# Designing a minibinder against a YlxP-like protein

The target is a YlxP-like protein from Atopostipes, and the sequence used here may be just one domain of it. The binding site spreads across the face of a set of β-strands and reaches the neighbouring loops and a helix.

Target sequence: MELIGIEVYIRFHYIESLKDKRRIVKSILDKTRHKYQISTAEVDYQDSLKEASLGFGMVTNNRQHAETILQKVINFIDTQSEVEIFKIEWVEA

The starting design is an 88-residue helical minibinder that meets this site with its second and third helices.

Starting sequence: SALDRILAEFERRVDKLLAKGEIRAMALISLAAQAQDEFNELLAKSSPEERREYERRFAETIDRVVERFREARAERRRREEEEEEEED

In silico complex, binder last:
């Protein structure tokens, strides 16, 4: 059984308040956790209006399946017009 | 209950992680993924009514742990900035 995860760094477009940032981040994290049954969390830059770092992780017996799921998470985030991904780190334990 | 055990073990592991000074994001995500895996198995055995309450409790615990982790990272960052400013 392996741990596989990603850290996705996003930049916000046209955000005017920390309240708006929190709403967007919460929406992304809640939707991905429920749809894919994976761990999700905002792991850095919580006080920044411009950036966030989002972590996603899962335990798996099937590495290729897990990578497919995490790629779907990346694709979902990439479709969110309020944000732009600028860095992705794949991490294994 | 089974949920209580899962959440308590998760928080205990986070306590140990933070006590040894570990603040890397993937260390937290690793512990959260293990807890999520056990939680997913519990949900599969649970009624729809139980699932709603279990989801709420799990999310609250994650939020609390993430806030603890954020505070630890922010404190490390402040200390490092102060040390850099004190050099000539």
């Amino acid at each position: 059984m392996e741990l596989i995860g990603i850290e996705v760094y996003i930049r916000f477009h046209y955000i005017e308040s920390l309240k708006d940032k929190r709403r967007i981040v919460k929406s992304i994290l809640d939707k991905t956790r429920h749809k894919y049954q994976i761990s999700t969390a905002e792991v850095d830059y919580q006080d920044s209006l411009k950036e966030a770092s989002l972590g996603f992780g899962m335990v798996t017996n099937n590495r290729q399946h897990a990578e497919t799921i995490l790629q779907k998470v990346i694709n979902f985030i990439d479709t969110q017009s309020e944000v732009e991904i600028f860095k992705i780190e794949w991490v294994e334990a | 209950s089974a949920l209580d055990r899962i959440l308590a073990e998760f928080e205990r592991r986070v306590d140990k992680l933070l006590a040894k000074g570990e603040i890397r994001a993937m260390a937290l995500i690793s512990l959260a993924a293990q807890a999520q895996d056990e939680f997913n198995e519990l949900l599969a055995k649970s009624s729809p009514e139980e699932r709603r309450e279990y989801e709420r409790r799990f999310a609250e615990t994650i939020d609390r742990v993430v806030e603890r982790f954020r505070e630890a990272r922010a404190e490390r960052r402040r200390r490092e900035e102060e040390e850099e400013e004190e050099e000539d």

Every structure and outcome here is a computer prediction, and nothing has been measured in an assay. Each trial edits the best binder so far, called the parent, and is compared with it.

## Trial 1: I29F and R70K

Suppose the parent acquires I29F and R70K: which way does predicted binding move? Downward, most likely.

In the parent, Ile29 on helix 2 rests against the target's Val43 and Gly55. Arg70 on helix 3 lies along the target's Gln46 and forms a salt bridge with its Asp47. The variant has no reliable bound structure. Phenylalanine may be too bulky, or lysine too short, but the effects cannot be separated. Neither edit is kept.

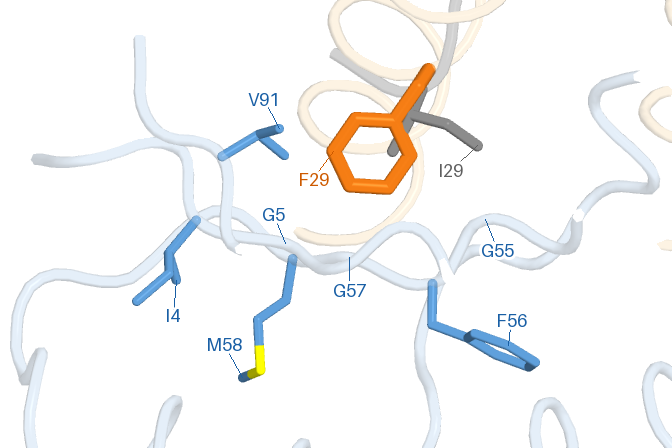
I29F near the target's Gly5, Gly55 and Gly57, with the old side chain gray, the new one orange and target residues blue. Here and below, any dashes link polar atoms that lie close in one sampled model; the text goes by what most predictions agree on, which may be fewer bonds.

## Trial 2: N40Q

Does the N40Q variant gain or lose affinity? It is predicted to lose affinity.

The binder's Asn40, on helix 2, touches the target's Gln37 and hydrogen bonds to its backbone. Glutamine offers the same amide on a longer arm, and the variant's placement becomes uncertain. A backbone partner has little freedom to move, so the extra length may spoil the bond. Asn40 stays.

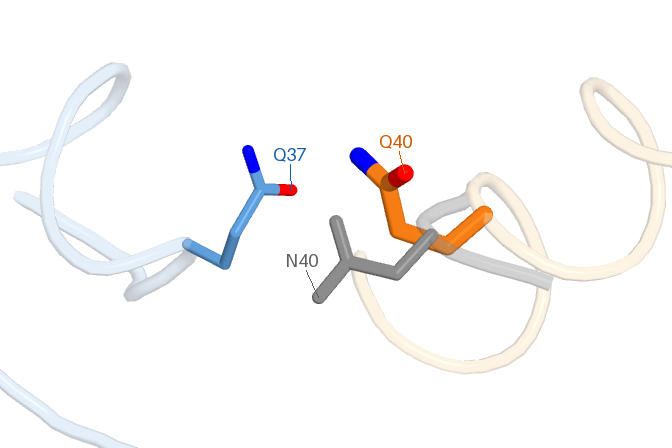
N40Q beside the target's Gln37.

## Trial 3: V66L

Does V66L do anything to binding? Not really: the prediction is about level with the parent.

Val66, on binder helix 3, only grazes the target's Ala41, Glu42 and Gln46. Leucine adds hydrophobic bulk, but its contacts cannot be read because the modelled complex is unreliable. With no clear benefit, the parent keeps valine.

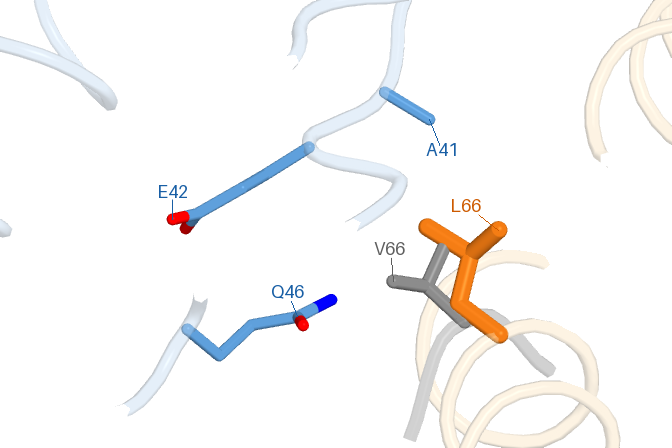
V66L with the target's Ala41, Glu42 and Gln46.

## Trial 4: A59E

If the parent takes on A59E, where is binding expected to go? Upward.

Ala59 on binder helix 3 just brushes the target's Arg33. Glutamate reaches farther and forms a salt bridge with the target's Lys26, although it also comes near the like-charged Asp30. Elsewhere, the binder's Ile29 loses touch with target Val43. The new charge pair plausibly outweighs these costs, and A59E is carried forward.

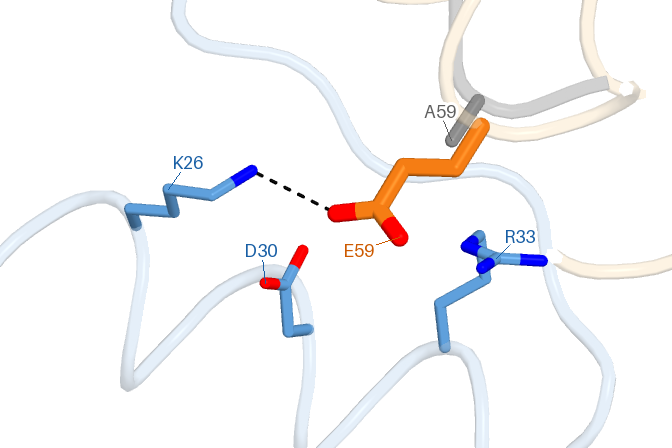
A59E with the target's Lys26, Asp30 and Arg33.

## Trial 5: Q36R and R70K

Is affinity gained or lost with Q36R and R70K? The prediction is a large loss.

The binder's Gln36, on helix 2, nestles against target Gln37, Ile38 and Ser39, while its Arg70 pairs with target Asp47. No trustworthy complex emerges for the variant. Arginine at 36 might crowd this stretch or be repelled by the target's Arg33, but R70K was also part of the loss in trial 1 and could share the blame. Both are dropped.

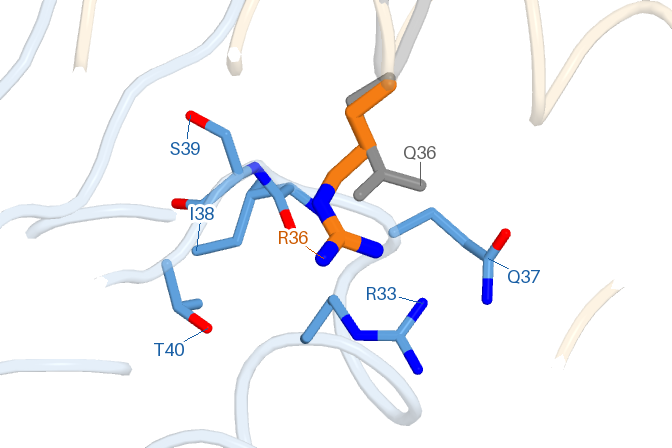
Q36R, with the variant laid onto the earlier design's pose, near the target's Arg33, Gln37, Ile38 and Ser39.

## Trial 6: R73Y

Does R73Y make any difference to binding? Yes, it is predicted to weaken it.

Arg73 on binder helix 3 hydrogen bonds to the backbone of target Val43 and lies against target Asp44, forming a salt bridge. Tyrosine cannot supply that positive charge, which may explain the loss, though the variant's pose is too uncertain to confirm it. Arg73 stays.

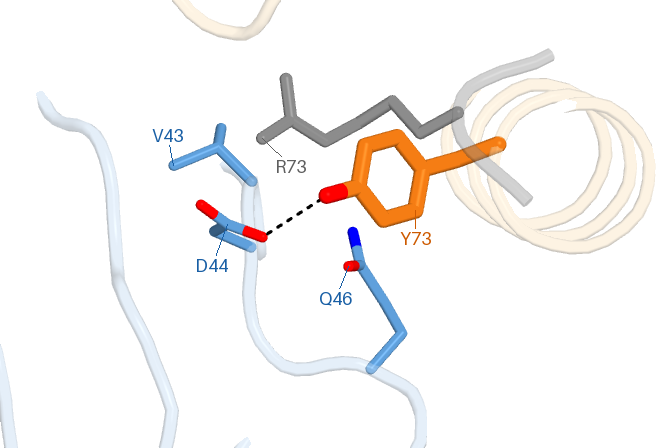
R73Y with the target's Val43, Asp44 and Gln46.

## Trial 7: D37Y and R70Q

Give the parent D37Y and R70Q, and which way does binding shift? Upward, according to the prediction.

On binder helix 2, Asp37 sits against the target's Val59, a greasy neighbour for a charged group. Tyrosine keeps that contact and extends to target Met1. At binder position 70, glutamine gives up the salt bridge to target Asp47, stays beside Gln46 and hydrogen bonds to the backbone of Glu42. Either edit could account for the gain, and both join the parent.

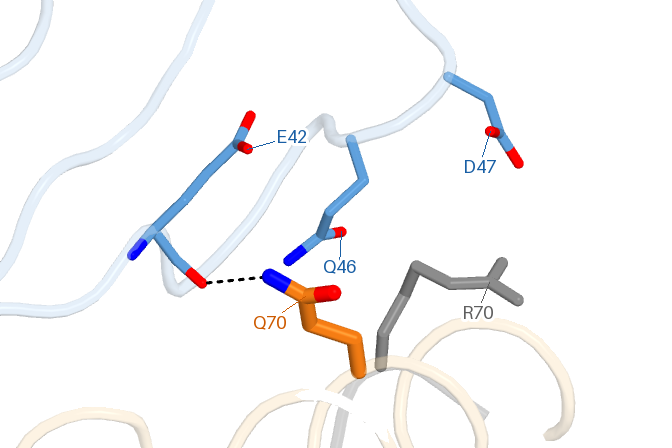
R70Q with the target's Glu42, Gln46 and Asp47.

## Trial 8: S30F

Does the S30F variant come out with more affinity or less? More, as modelled.

Ser30 on binder helix 2 hardly reaches the target's Leu3. Phenylalanine spreads across target Leu3, Ile4, Val91, Glu92 and Ala93, apparently covering a partly hydrophobic patch that serine leaves open.

The rest of the interface adjusts. The binder's Met26 meets target Glu7, and its Ile29 gains contact with Ala41 and a backbone hydrogen bond to Ser39. Meanwhile, binder Gln70 and Arg73 let go of target Gln46 and Asp44, respectively. S30F is kept.

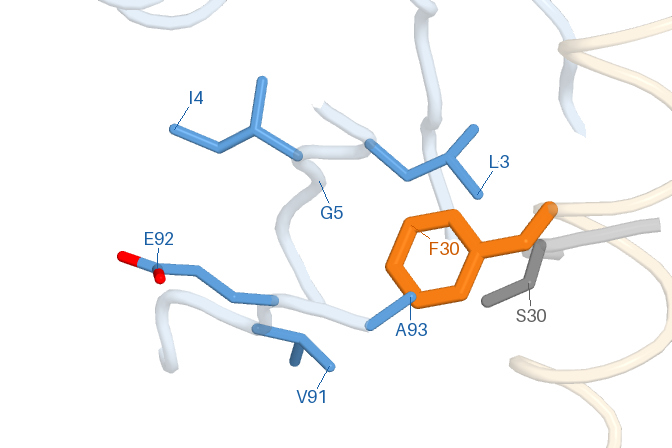
S30F among the target's Leu3, Ile4, Val91, Glu92 and Ala93.

## Trial 9: A25K

Does A25K affect binding at all? Yes, it sharply weakens predicted binding.

Ala25, on binder helix 2, sits against the target's Val43. With lysine there, the binder has no dependable placement on the target. A long, charged side chain may be hard to accommodate in this particular parent, but there are no reliable contacts to show why. The edit is set aside.

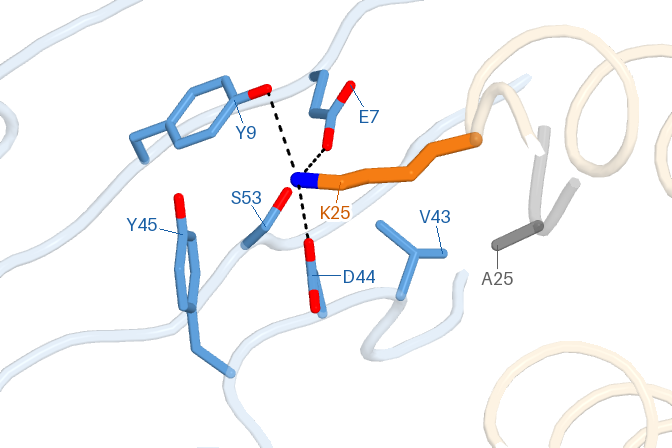
A25K near the target's Glu7, Tyr9, Val43 and Asp44.

## Trial 10: Q34L and E67K

Were the parent to acquire Q34L and E67K, where would binding head? Up, the prediction says.

Gln34 on binder helix 2 touches the target's Leu3. Leucine touches both Leu3 and target Val59, a natural match of hydrophobic side chains. Binder position 67, on helix 3, makes no lasting target contact as either glutamate or lysine.

Elsewhere, salt bridges return between binder Glu59 and target Lys26 and between binder Arg73 and target Asp44. The binder's Gln70 regains target Gln46, while its Met26 leaves Glu7. Leucine offers the more visible explanation, but an indirect effect of the charge reversal is possible. Both edits are carried forward.

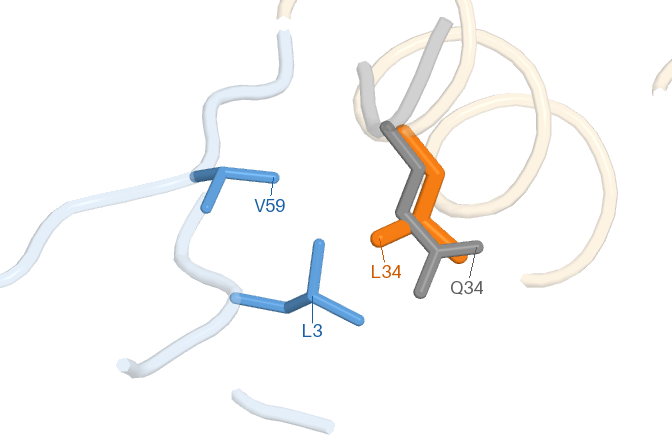
Q34L with the target's Leu3 and Val59.

## Trial 11: D15E and A25K

Do D15E and A25K together gain or lose affinity? Neither: predicted affinity is roughly conserved.

Binder position 15, on helix 1, has no steady contact with the target before or after. This time the binder's Lys25 has a defined place. It keeps alanine's contact with target Val43, forms salt bridges with Glu7 and Asp44, and hydrogen bonds to Tyr9. These attractive contacts bring no net gain, perhaps because pulling charged groups out of water has a cost. The parent is unchanged.

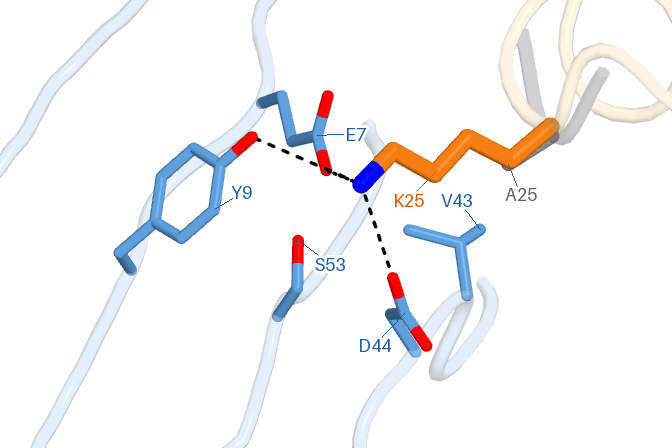
A25K with the target's Glu7, Tyr9, Val43 and Asp44.

## Trial 12: A25K and A27D

Does pairing A25K with A27D change binding? Yes, it is predicted to strengthen it.

Where alanine touches only target Val43, the binder's Lys25 again adds salt bridges to Glu7 and Asp44 and a hydrogen bond to Tyr9. Binder position 27, on helix 2, has no regular target partner as alanine or aspartate.

The binder's Ile29 gains target Thr40, and its Glu59 hydrogen bonds to target His34 while losing the bridge to Lys26. Binder Ala33 loses a backbone hydrogen bond to target Ser39, and binder Leu34 slips off target Val59.

A25K has now accompanied a large loss, a tie and a gain, so its value seems to depend on the surrounding sequence. Its contacts are much as in trial 11 and do not explain the difference. Both edits are kept.

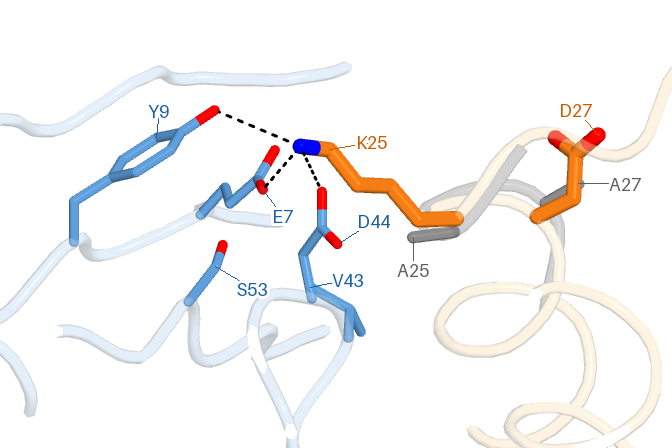
A25K and A27D, with the target's Glu7, Tyr9, Val43 and Asp44.

## Trial 13: A33L and E59Q

Imagine the parent with A33L and E59Q: which direction does predicted binding take? Steeply downward.

The binder's Ala33, on helix 2, fits against target Gly57 and Met58. Its Glu59 now forms a salt bridge with target Arg33, alongside the hydrogen bond to His34. The variant finds no convincing pose. Leucine could wedge the helix away from the strand, and glutamine removes the charge needed for the bridge. Either may be responsible, and neither is kept.

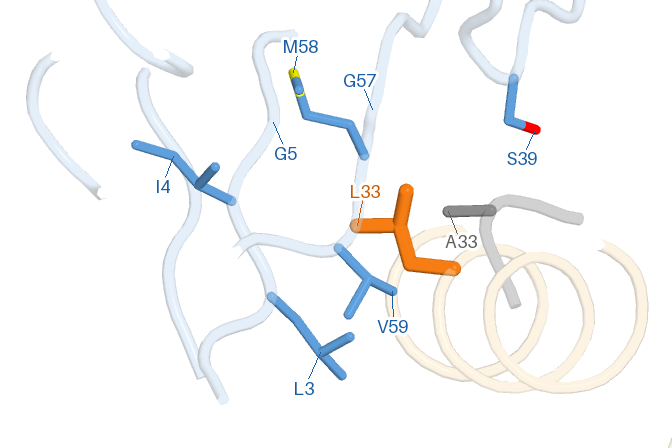
A33L near the target's Gly57, Met58 and Val59.

## Trial 14: Y37N and E59K

Would Y37N with E59K raise or lower affinity? It is expected to lower it greatly.

Asparagine at binder position 37 removes the ring that covers target Met1 and Val59. Lysine at binder position 59 puts a positive charge where glutamate pairs with target Arg33. Lost packing and repulsion are both plausible causes, but the structure is too uncertain to separate them. The parent stands.

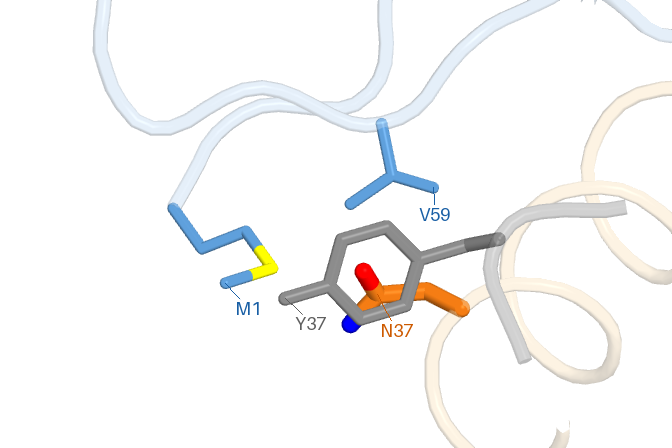
Y37N with the target's Met1 and Val59.

## Trial 15: F30V and Y37D

Do F30V and Y37D matter to binding? Yes, the modelled binding is far weaker.

Both edits remove aromatic rings from binder helix 2. Valine is probably too short to span the target patch that Phe30 covers, including Leu3 and Val91. Aspartate restores the starting charge in place of the ring that touches target Met1 and Val59. The variant cannot be placed with confidence, and each edit's share is unknown. Both are discarded.

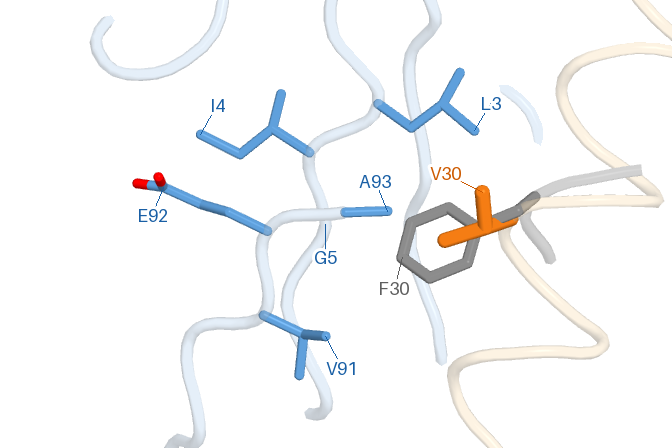
F30V with the target's Leu3, Ile4, Val91, Glu92 and Ala93.

## Trial 16: I29M

If the parent picks up I29M, which way does binding go? Downward, in the prediction.

The binder's Ile29 contacts target Thr40, Ala41, Val43, Gly55 and Phe56, and makes a backbone hydrogen bond to Ser39. Methionine preserves most of this and lies closer against Ser39, but loses Phe56. The compact, branched isoleucine may simply fit better than a flexible chain, so it stays.

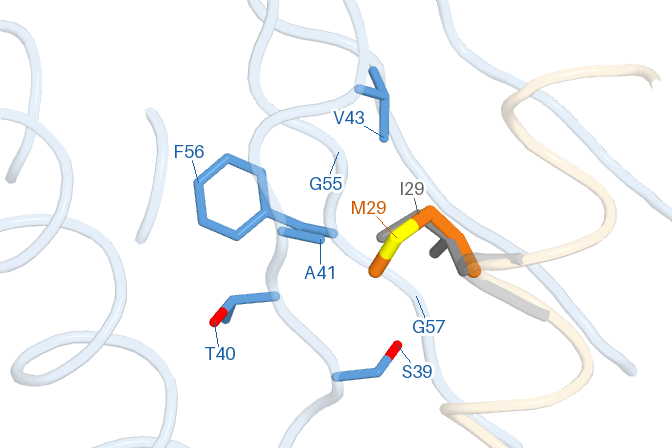
I29M among the target's Ser39, Thr40, Ala41, Val43, Gly55 and Phe56.

## The resulting design

The best design overall comes from trial 12 and carries A25K, A27D, S30F, Q34L, D37Y, A59E, E67K and R70Q. Its predicted binding is far better than that of the starting design, and its interface is modelled with confidence.

Final sequence: SALDRILAEFERRVDKLLAKGEIRKMDLIFLAALAQYEFNELLAKSSPEERREYERRFEETIDRVVKRFQEARAERRRREEEEEEEED

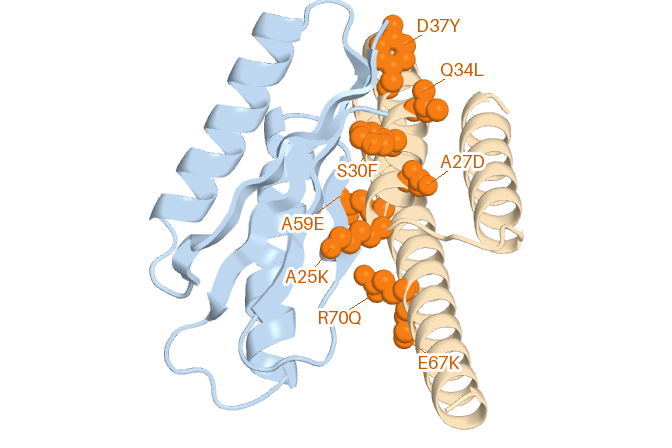
The whole final complex, with the target pale blue, the binder pale orange and side chains that differ from the start as orange spheres.

## What this target wants

The predictions favor a hydrophobic face on binder helix 2, laid across the target's strands. It has branched isoleucine at 29 and a large aromatic ring at 30, with Met26 reaching target Val91. Leu34 and Tyr37 cover target Leu3, Met1 and Val59, and little Ala33 fits against target Gly57, although edits at those positions were only tried in pairs.

Around that face, the predictions favor matched polar groups. Binder position 59 suits an acid facing the target's Lys26, Arg33 and His34. Arg73 and the untested Arg77 meet target Asp44, while the amides of binder Asn40 and Gln70 bond to the target's backbone. Lysine at binder position 25 can reach target Glu7 and Asp44, but it is part of a gain only alongside A27D.

The clearest binder edits to avoid are methionine at 29, glutamine at 40 and tyrosine at 73. On the weaker evidence of paired edits, the predictions also disfavor bulkier residues at 29, 33 and 36, lysine at 70, removing the rings at 30 and 37, and neutralizing or reversing the charge at 59.